# Shaping a minibinder against a fibronectin type-III domain

The target is a fibronectin type-III domain-containing protein from Bacilli.

Target sequence: MLKLHPNAPQKPAIPTNLTGTTTVTQANLTWDDAAGATNYSIYRDGEKVGDSAIASYKDTNLTADTEYSYQVTATNESGESDKSTELKLKTSAGSGK

Starting binder sequence: SSMSRPEFFEELQRLAQAGDPERALRLIQNFMRENPDMSPDRMAFLADLADAVRPDVEAQRAAAAQ

Modelled complex:
């Protein structure tokens, strides 16, 4: 008799401790590795903006003095985790005027 | 070395918002020195972050010299 497969694939854990900092036009993000992840997806204001194979990401070409909201998911062949908590970061003001 | 990674990023963002890239650069460099055992990926991330801040330090210094 065939046994059921107890090793059903599982989505990765949700990434934790998402943090980062900004310059005038960039946001630099890092988080803790998520169990089971082979990749990460980065969302800005609800829209996917990139992927990363490691627990960090540099977002570029941002507008100065502007608030952005980030979330990250972990992915593997079994799927995508739920989104992390939001991290809100505001880019620095440029050399105005 | 008492500053945790979350505390470091909170202070770094505060300095970025305050327009103080010189203190931000110093904070990054001090954190790297005080935490030599962090993974190579995290060390490279911090080094790249310091490199991203240096032009702002130079621009601020040039403006002050006028």
């Amino acid at each position: 008799m065939l046994k059921l497969h107890p090793n059903a694939p599982q989505k990765p854990a949700i990434p934790t401790n998402l943090t980062g900092t900004t310059t005038v036009t960039q946001a630099n993000l890092t988080w803790d590795d998520a169990a089971g992840a082979t990749n990460y997806s980065i969302y800005r204001d609800g829209e996917k903006v990139g992927d990363s194979a490691i627990a960090s990401y540099k977002d570029t070409n941002l507008t100065a003095d502007t608030e952005y909201s980030y979330q990250v998911t972990a992915t593997n062949e079994s799927g995508e985790s739920d989104k992390s908590t939001e991290l809100k970061l505001k880019t620095s003001a440029g050399s105005g005027k | 070395s008492s500053m945790s990674r979350p505390e470091f990023f909170e202070e770094l963002q505060r300095l970025a918002q305050a327009g103080d890239p010189e203190r931000a650069l110093r904070l990054i460099q001090n954190f790297m020195r005080e935490n030599p055992d962090m993974s190579p990926d995290r060390m490279a991330f911090l080094a790249d972050l310091a490199d991203a801040v240096r032009p702002d330090v130079e621009a601020q210094r040039a403006a002050a010299a006028q």

Every structure and outcome described here comes from computed predictions of the interface, and none from measurement.

## Helix 3 and helix 1 near the target's loops

Is p.Asp56Glu predicted to damage binding to the target? It isn't; predicted binding improves. In the binder's helix 3, Asp56 has no lasting contact with the target, whereas glutamate, longer by one methylene group, just reaches the target's loop residues Thr23 and Val24.

Elsewhere, binder Pro6 settles against target Asn17 and binder Phe9 against target Thr21. A salt bridge forms between binder Asp48 and target Lys58, while that between binder Arg42 and target Asp32 disappears. The extra reach may help seat the whole binder. This variant becomes the parent sequence, the best design so far, on which further changes are made.

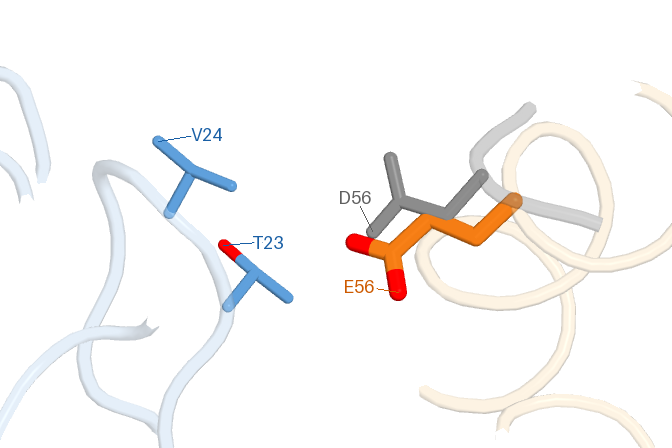
The p.Asp56Glu change, with the old side chain in gray, the new one in orange, and target residues Thr23 and Val24 in blue. These views use one predicted model apiece and draw its polar contacts as dashes; the discussion ignores those that don't recur across predictions.

What's the predicted binding outcome of p.Gln17Asn? A large reduction. Gln17, in the binder's helix 1, hydrogen-bonds to the backbone of target Lys90. Asparagine carries the same amide on a shorter stalk and may fall short of that backbone. The variant cannot be placed reliably on the target, however, so its contacts are unknown and this explanation is tentative. Gln17 stays.

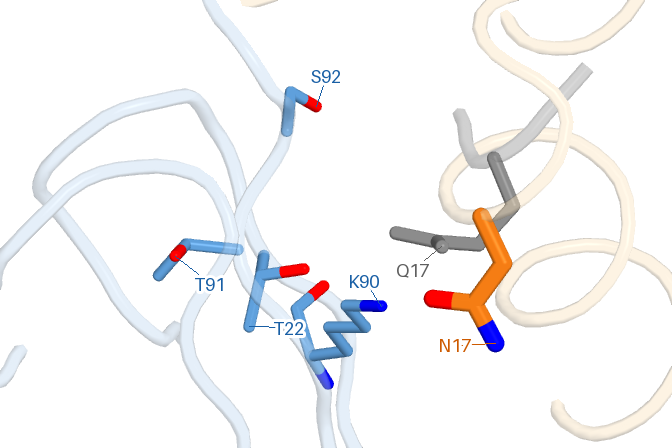
The p.Gln17Asn change, shown with target Thr22, Lys90, Thr91 and Ser92.

Is modelled binding enhanced by the p.Glu56Phe variant? No, it is diminished. The binder's glutamate grazes target Thr23 and Val24, while the phenylalanine rests against target Lys97 instead. Binder Arg5 and Pro6 pick up contacts with target Thr19, but the salt bridge from binder Asp48 to target Lys58 is lost. A flexible, polar side chain seems to suit this loop better than an aromatic ring, and the parent sequence keeps Glu56.

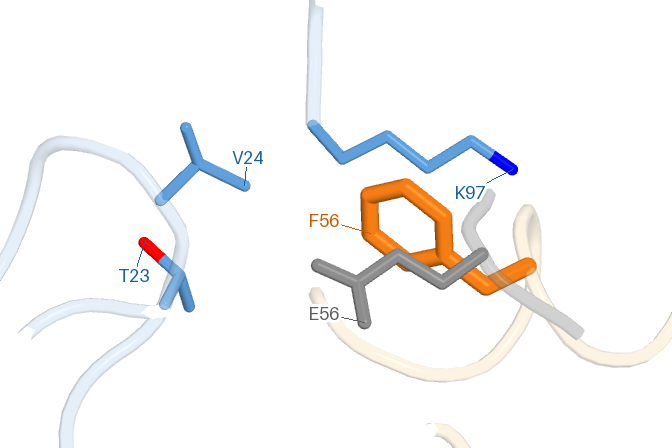
The p.Glu56Phe change, shown with target Thr23, Val24 and Lys97.

Does p.Ala16Leu improve predicted binding? No, it makes it worse. At this helix 1 position, alanine and leucine both make only glancing contact with target Thr21, Thr22 and Ser92, so the added bulk buys no extra packing.

Binder Arg42 regains its salt bridge with target Asp32. Against that, binder Gln13 loses a hydrogen bond to target Thr21, and binder Pro6 and Asp48 part from target Asn17 and Lys58, respectively. Leucine may be nudging the binder out of position. Ala16 is retained.

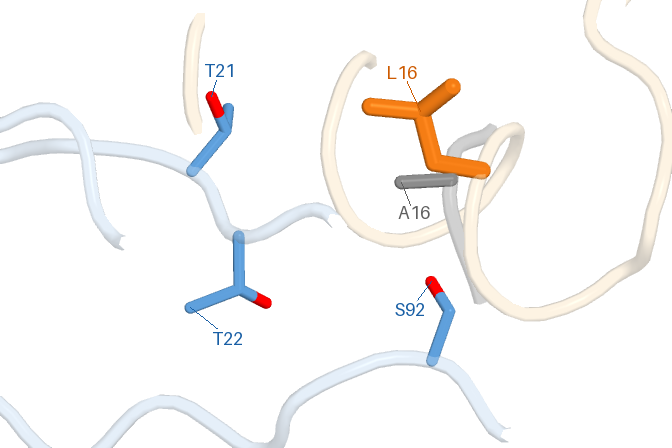
The p.Ala16Leu change beside target Thr21, Thr22 and Ser92.

True or false: p.Pro55Lys strengthens computed binding? True, and by a large margin. Neither proline nor lysine at this helix 3 position keeps up any contact with the target. The gains appear in helix 1, where binder Arg5 hydrogen-bonds to target Thr19 and binder Pro6 lies against the same residue.

Proline lacks the backbone amide hydrogen that a helix uses for its internal hydrogen bonds, while lysine fits helices well. A more regular helix 3 is therefore a plausible cause, though the contacts do not establish it. Lys55 joins Glu56 in the parent sequence.

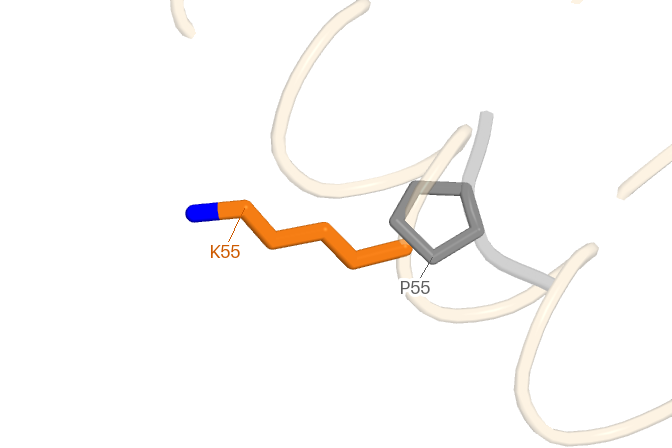
The p.Pro55Lys change, with no target residue near enough to be drawn.

## Helix 1 along the target's strands

Does p.Ala16Arg reduce the binder's predicted affinity? Yes, it seems to decrease sharply. In the current parent sequence, the backbone of Ala16 hydrogen-bonds to target Ser92. Arginine exchanges this for a hydrogen bond to target Thr21.

Binder Arg42 takes over from Arg5 in a hydrogen bond to target Thr30, binder Gln13 loses its backbone bond to target Thr21, and binder Asp48 separates from target Lys58. As with leucine, a large side chain here appears to unsettle contacts well beyond its neighbours. The change is dropped.

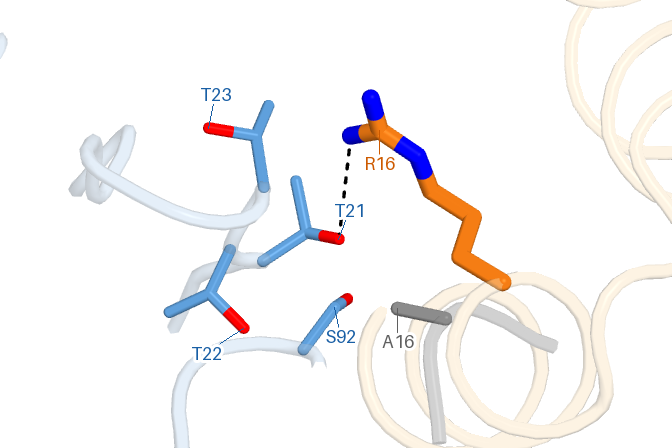
The p.Ala16Arg change beside target Thr21, Thr22, Thr23 and Ser92.

Is p.Ala16Ser expected to damage binding? It isn't; predicted binding stays about the same. In place of alanine's backbone bond to target Ser92, serine hydrogen-bonds to both the side chain and the backbone of target Thr22. Binder Gln17 also comes to rest against target Lys90.

Serine is probably small enough to fit where leucine and arginine are not. Its new bonds may only repay the lost one and the cost of taking a hydroxyl group out of water. With no clear gain, the parent sequence keeps alanine.

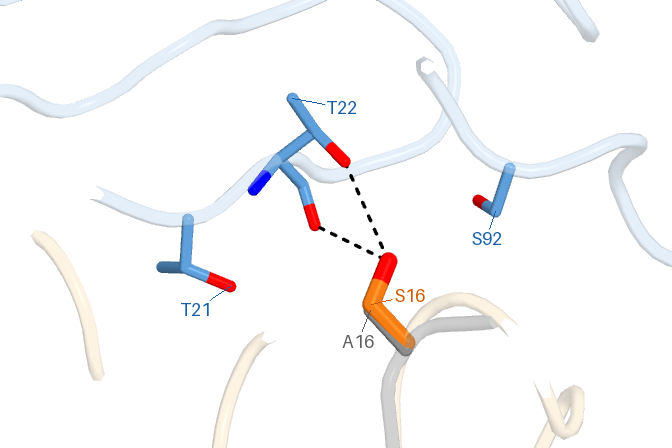
The p.Ala16Ser change beside target Thr21, Thr22 and Ser92.

What's the modelled binding outcome of p.Gln17Trp? A steep reduction. Like the binder's glutamine, tryptophan hydrogen-bonds to the backbone of target Lys90, and it adds packing against that residue, so the contacts do not explain the loss. Since both a shorter amide and a bulky ring fare badly, glutamine's combination of length and slimness may be what matters. It remains in place.

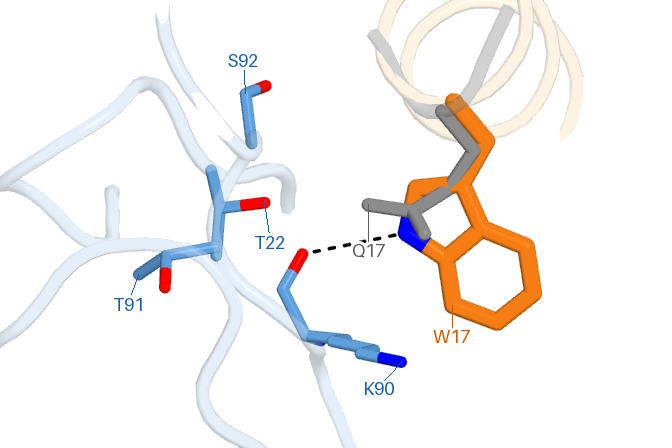
The p.Gln17Trp change, shown with target Thr22, Lys90, Thr91 and Ser92.

Is predicted binding enhanced by the p.Leu12Val variant? No, it is diminished. Leu12 in the binder's helix 1 leans on Thr21 in a target strand, and valine does too, but binder Arg5 and Pro6 lose their contacts with target Thr19. Valine is shorter and branches next to the backbone, which helices tend to disfavor. Either feature could be responsible, and the change is not kept.

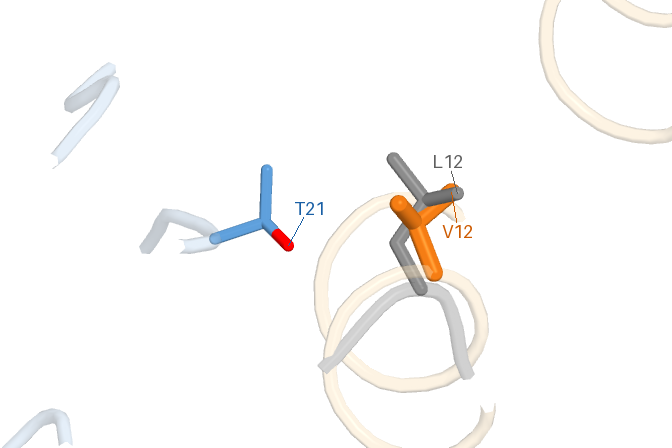
The p.Leu12Val change next to target Thr21.

Does p.Leu12Ile improve computed binding? No, it makes it far worse. Isoleucine also preserves the contact with target Thr21, and again binder Arg5 and Pro6 let go of target Thr19. Target Thr30 loses its packing with binder Phe45 and gains a hydrogen bond from binder Arg42.

Isoleucine is the same size as leucine, so lost volume cannot explain both results. The branching it shares with valine is the likelier cause. Leu12 stays.

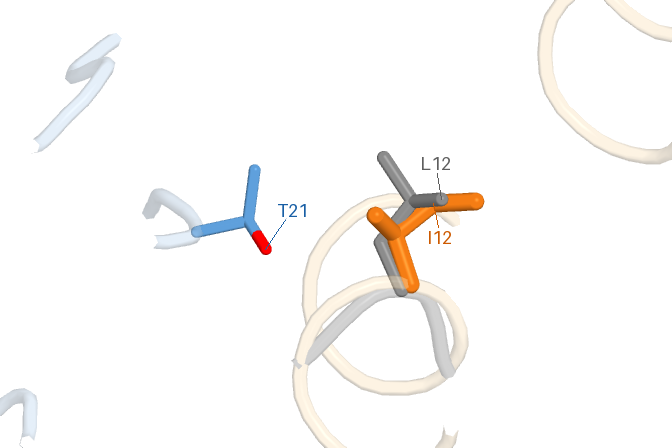
The p.Leu12Ile change next to target Thr21.

## Helix 3 across the sheet and its neighbouring loop

True or false: p.Phe45Trp strengthens predicted binding? False; it gets much weaker. Phe45, in the binder's helix 3, lies across the target's strand residues Asn28, Leu29, Thr30, Ser56 and Tyr57. Tryptophan covers much the same patch but misses Tyr57.

Binder Arg5 also loses hydrogen bonds to target Thr19 and to the backbone of target Asn17 and Thr30. New contacts from binder Gln17 to target Lys90 and from binder Arg42 to target Thr30 do not compensate. The larger ring probably sits less snugly on the sheet, and phenylalanine is retained.

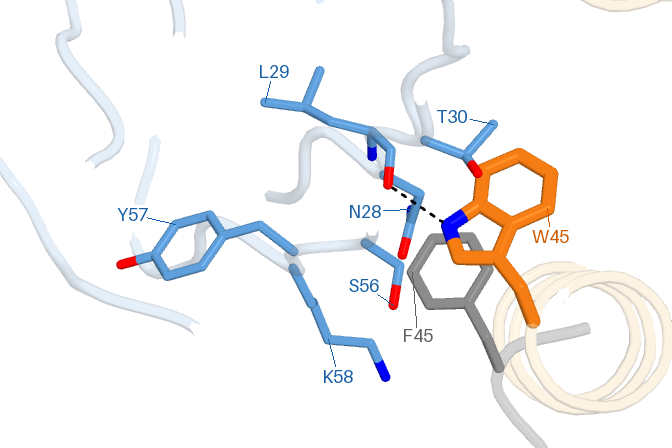
The p.Phe45Trp change, shown with target Asn28, Leu29, Thr30, Ser56, Tyr57 and Lys58.

Does p.Glu56Asp reduce the binder's modelled affinity? Yes, it seems to fall a long way. In the parent sequence, which now carries Lys55, Glu56 presses against target Thr23 and hydrogen-bonds to the backbone of target Val24. Aspartate only skims these residues, and binder Arg5 and Pro6 lose touch with target Thr19. Because the charge is unchanged, this reversal points to reach as glutamate's advantage. Glu56 stays.

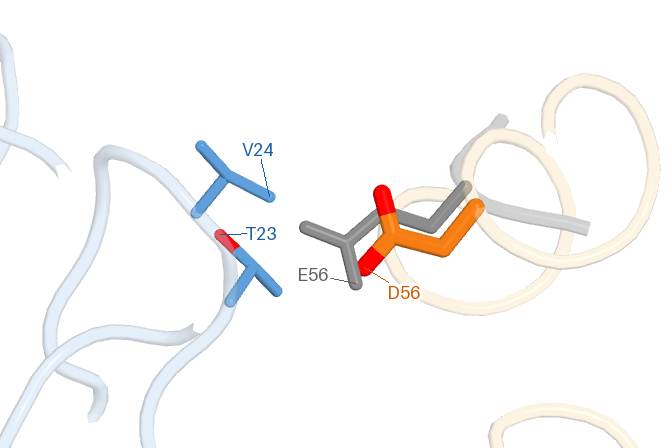
The p.Glu56Asp change beside target Thr23 and Val24.

## In and around the contact faces of helices 1 and 3

Is p.Leu12Arg predicted to damage binding? It is; predicted binding suffers badly. Arginine keeps leucine's packing against target Thr21 and adds a hydrogen bond to the backbone of target Thr22, with nothing else altered. The contacts alone do not account for the result. One possibility is that partly burying a charge costs more than the new bond returns. The parent sequence keeps leucine.

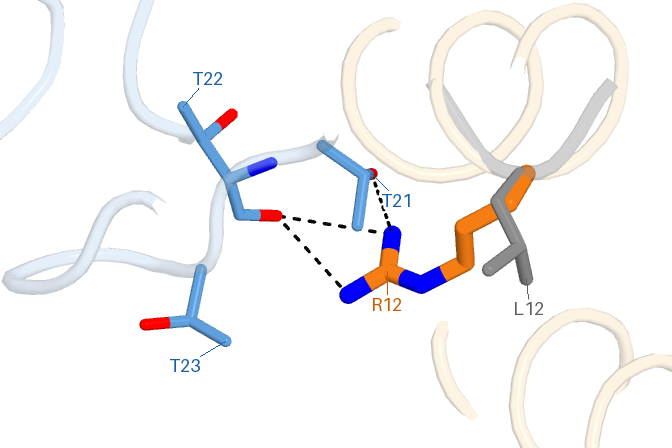
The p.Leu12Arg change beside target Thr21, Thr22 and Thr23.

What's the computed binding outcome of p.Phe8Leu? An improvement. Neither side chain at this helix 1 position is in sustained contact with the target, yet the interface shifts. The backbone of binder Leu12 gains a hydrogen bond to target Thr21, and binder Arg42 forms a salt bridge with target Asp33. Binder Arg5 bonds to the backbone of target Trp31, giving up bonds to target Thr19 and the backbone of target Asn17 and Thr30.

The smaller side chain may let helix 1 settle differently against the target. Leu8 is carried forward in the parent sequence.

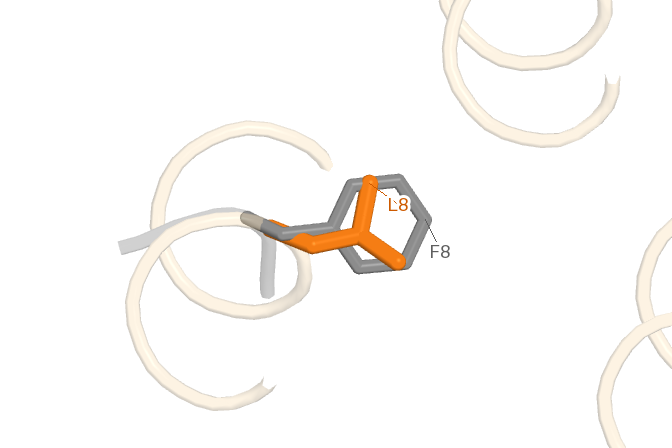
The p.Phe8Leu change, with no target residue close enough to appear.

Is predicted binding enhanced by the p.Asp48Trp variant? No, it is greatly diminished. Asp48 in the binder's helix 3 forms a salt bridge with target Lys58. Tryptophan lies against that lysine but cannot balance its charge, and the salt bridge from binder Arg42 to target Asp33 goes too. Charge pairing appears to be worth more here than added surface, so Asp48 remains.

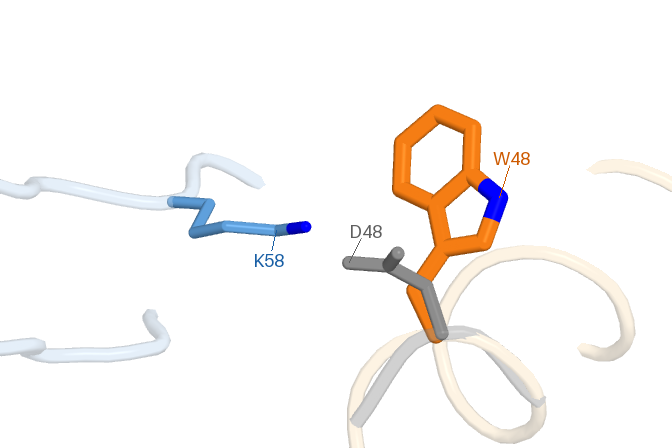
The p.Asp48Trp change next to target Lys58.

Does p.Gln13His improve modelled binding? No, it makes it worse. From helix 1, the side chain of binder Gln13 hydrogen-bonds to target Thr21 and Thr22 and to the backbone of target Thr22 and Lys90. Histidine loses those bonds, keeping only its own backbone's bond to target Thr21 and the packing against target Thr21 and Leu89.

Binder Phe9 trades target Thr21 for Asn28 and Leu29, and binder Glu10 meets target Thr19. Binder Arg5 loses its salt bridge with target Asp32, and binder Arg42 its bond to the backbone of target Trp31. A rigid ring probably cannot reproduce the bonding geometry of glutamine's flexible amide. Gln13 is kept.

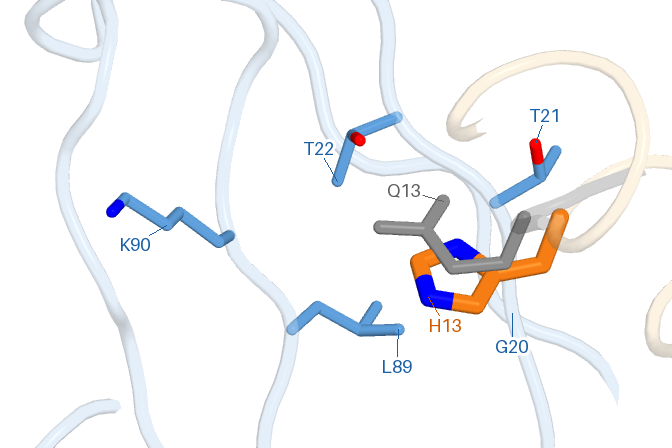
The p.Gln13His change, shown with target Gly20, Thr21, Thr22, Leu89 and Lys90.

## The whole interface

The best design overall is p.Phe8Leu + p.Pro55Lys + p.Asp56Glu. It is predicted to bind far better than the starting binder, and its interface is modelled with confidence.

Final binder sequence: SSMSRPELFEELQRLAQAGDPERALRLIQNFMRENPDMSPDRMAFLADLADAVRKEVEAQRAAAAQ

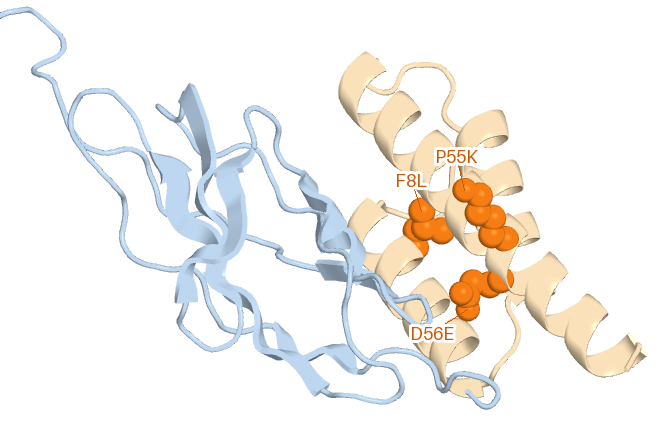
The final complex, with the target in pale blue, the binder in pale orange, and the side chains changed by p.Phe8Leu + p.Pro55Lys + p.Asp56Glu as orange spheres.

On the binder's helix 1, the predictions favor glutamines at positions 13 and 17 to hydrogen-bond with the patch formed by target Thr21, Thr22 and Lys90. They also favor leucine at 12 against target Thr21, and a small residue, alanine or serine, at 16. On helix 3, they favor phenylalanine at 45 on the target's sheet, an acidic residue at 48 facing target Lys58, and glutamate at 56 to reach target Thr23 and Val24. Binder Arg5, Pro6, Phe9, Asp41, Arg42 and Leu49 also contribute contacts, although no variant tests them. Away from direct contact, leucine is preferred to phenylalanine at 8, and lysine to proline at 55.

The predictions disfavor bulk at binder positions 16, 17, 45 and 48, shortened side chains at 17 and 56, rings at 13 and 56, and arginine or branching next to the backbone at 12. They favor side chains that fit while preserving the surrounding hydrogen bonds and packing, and an extra local contact is no guarantee of better predicted binding.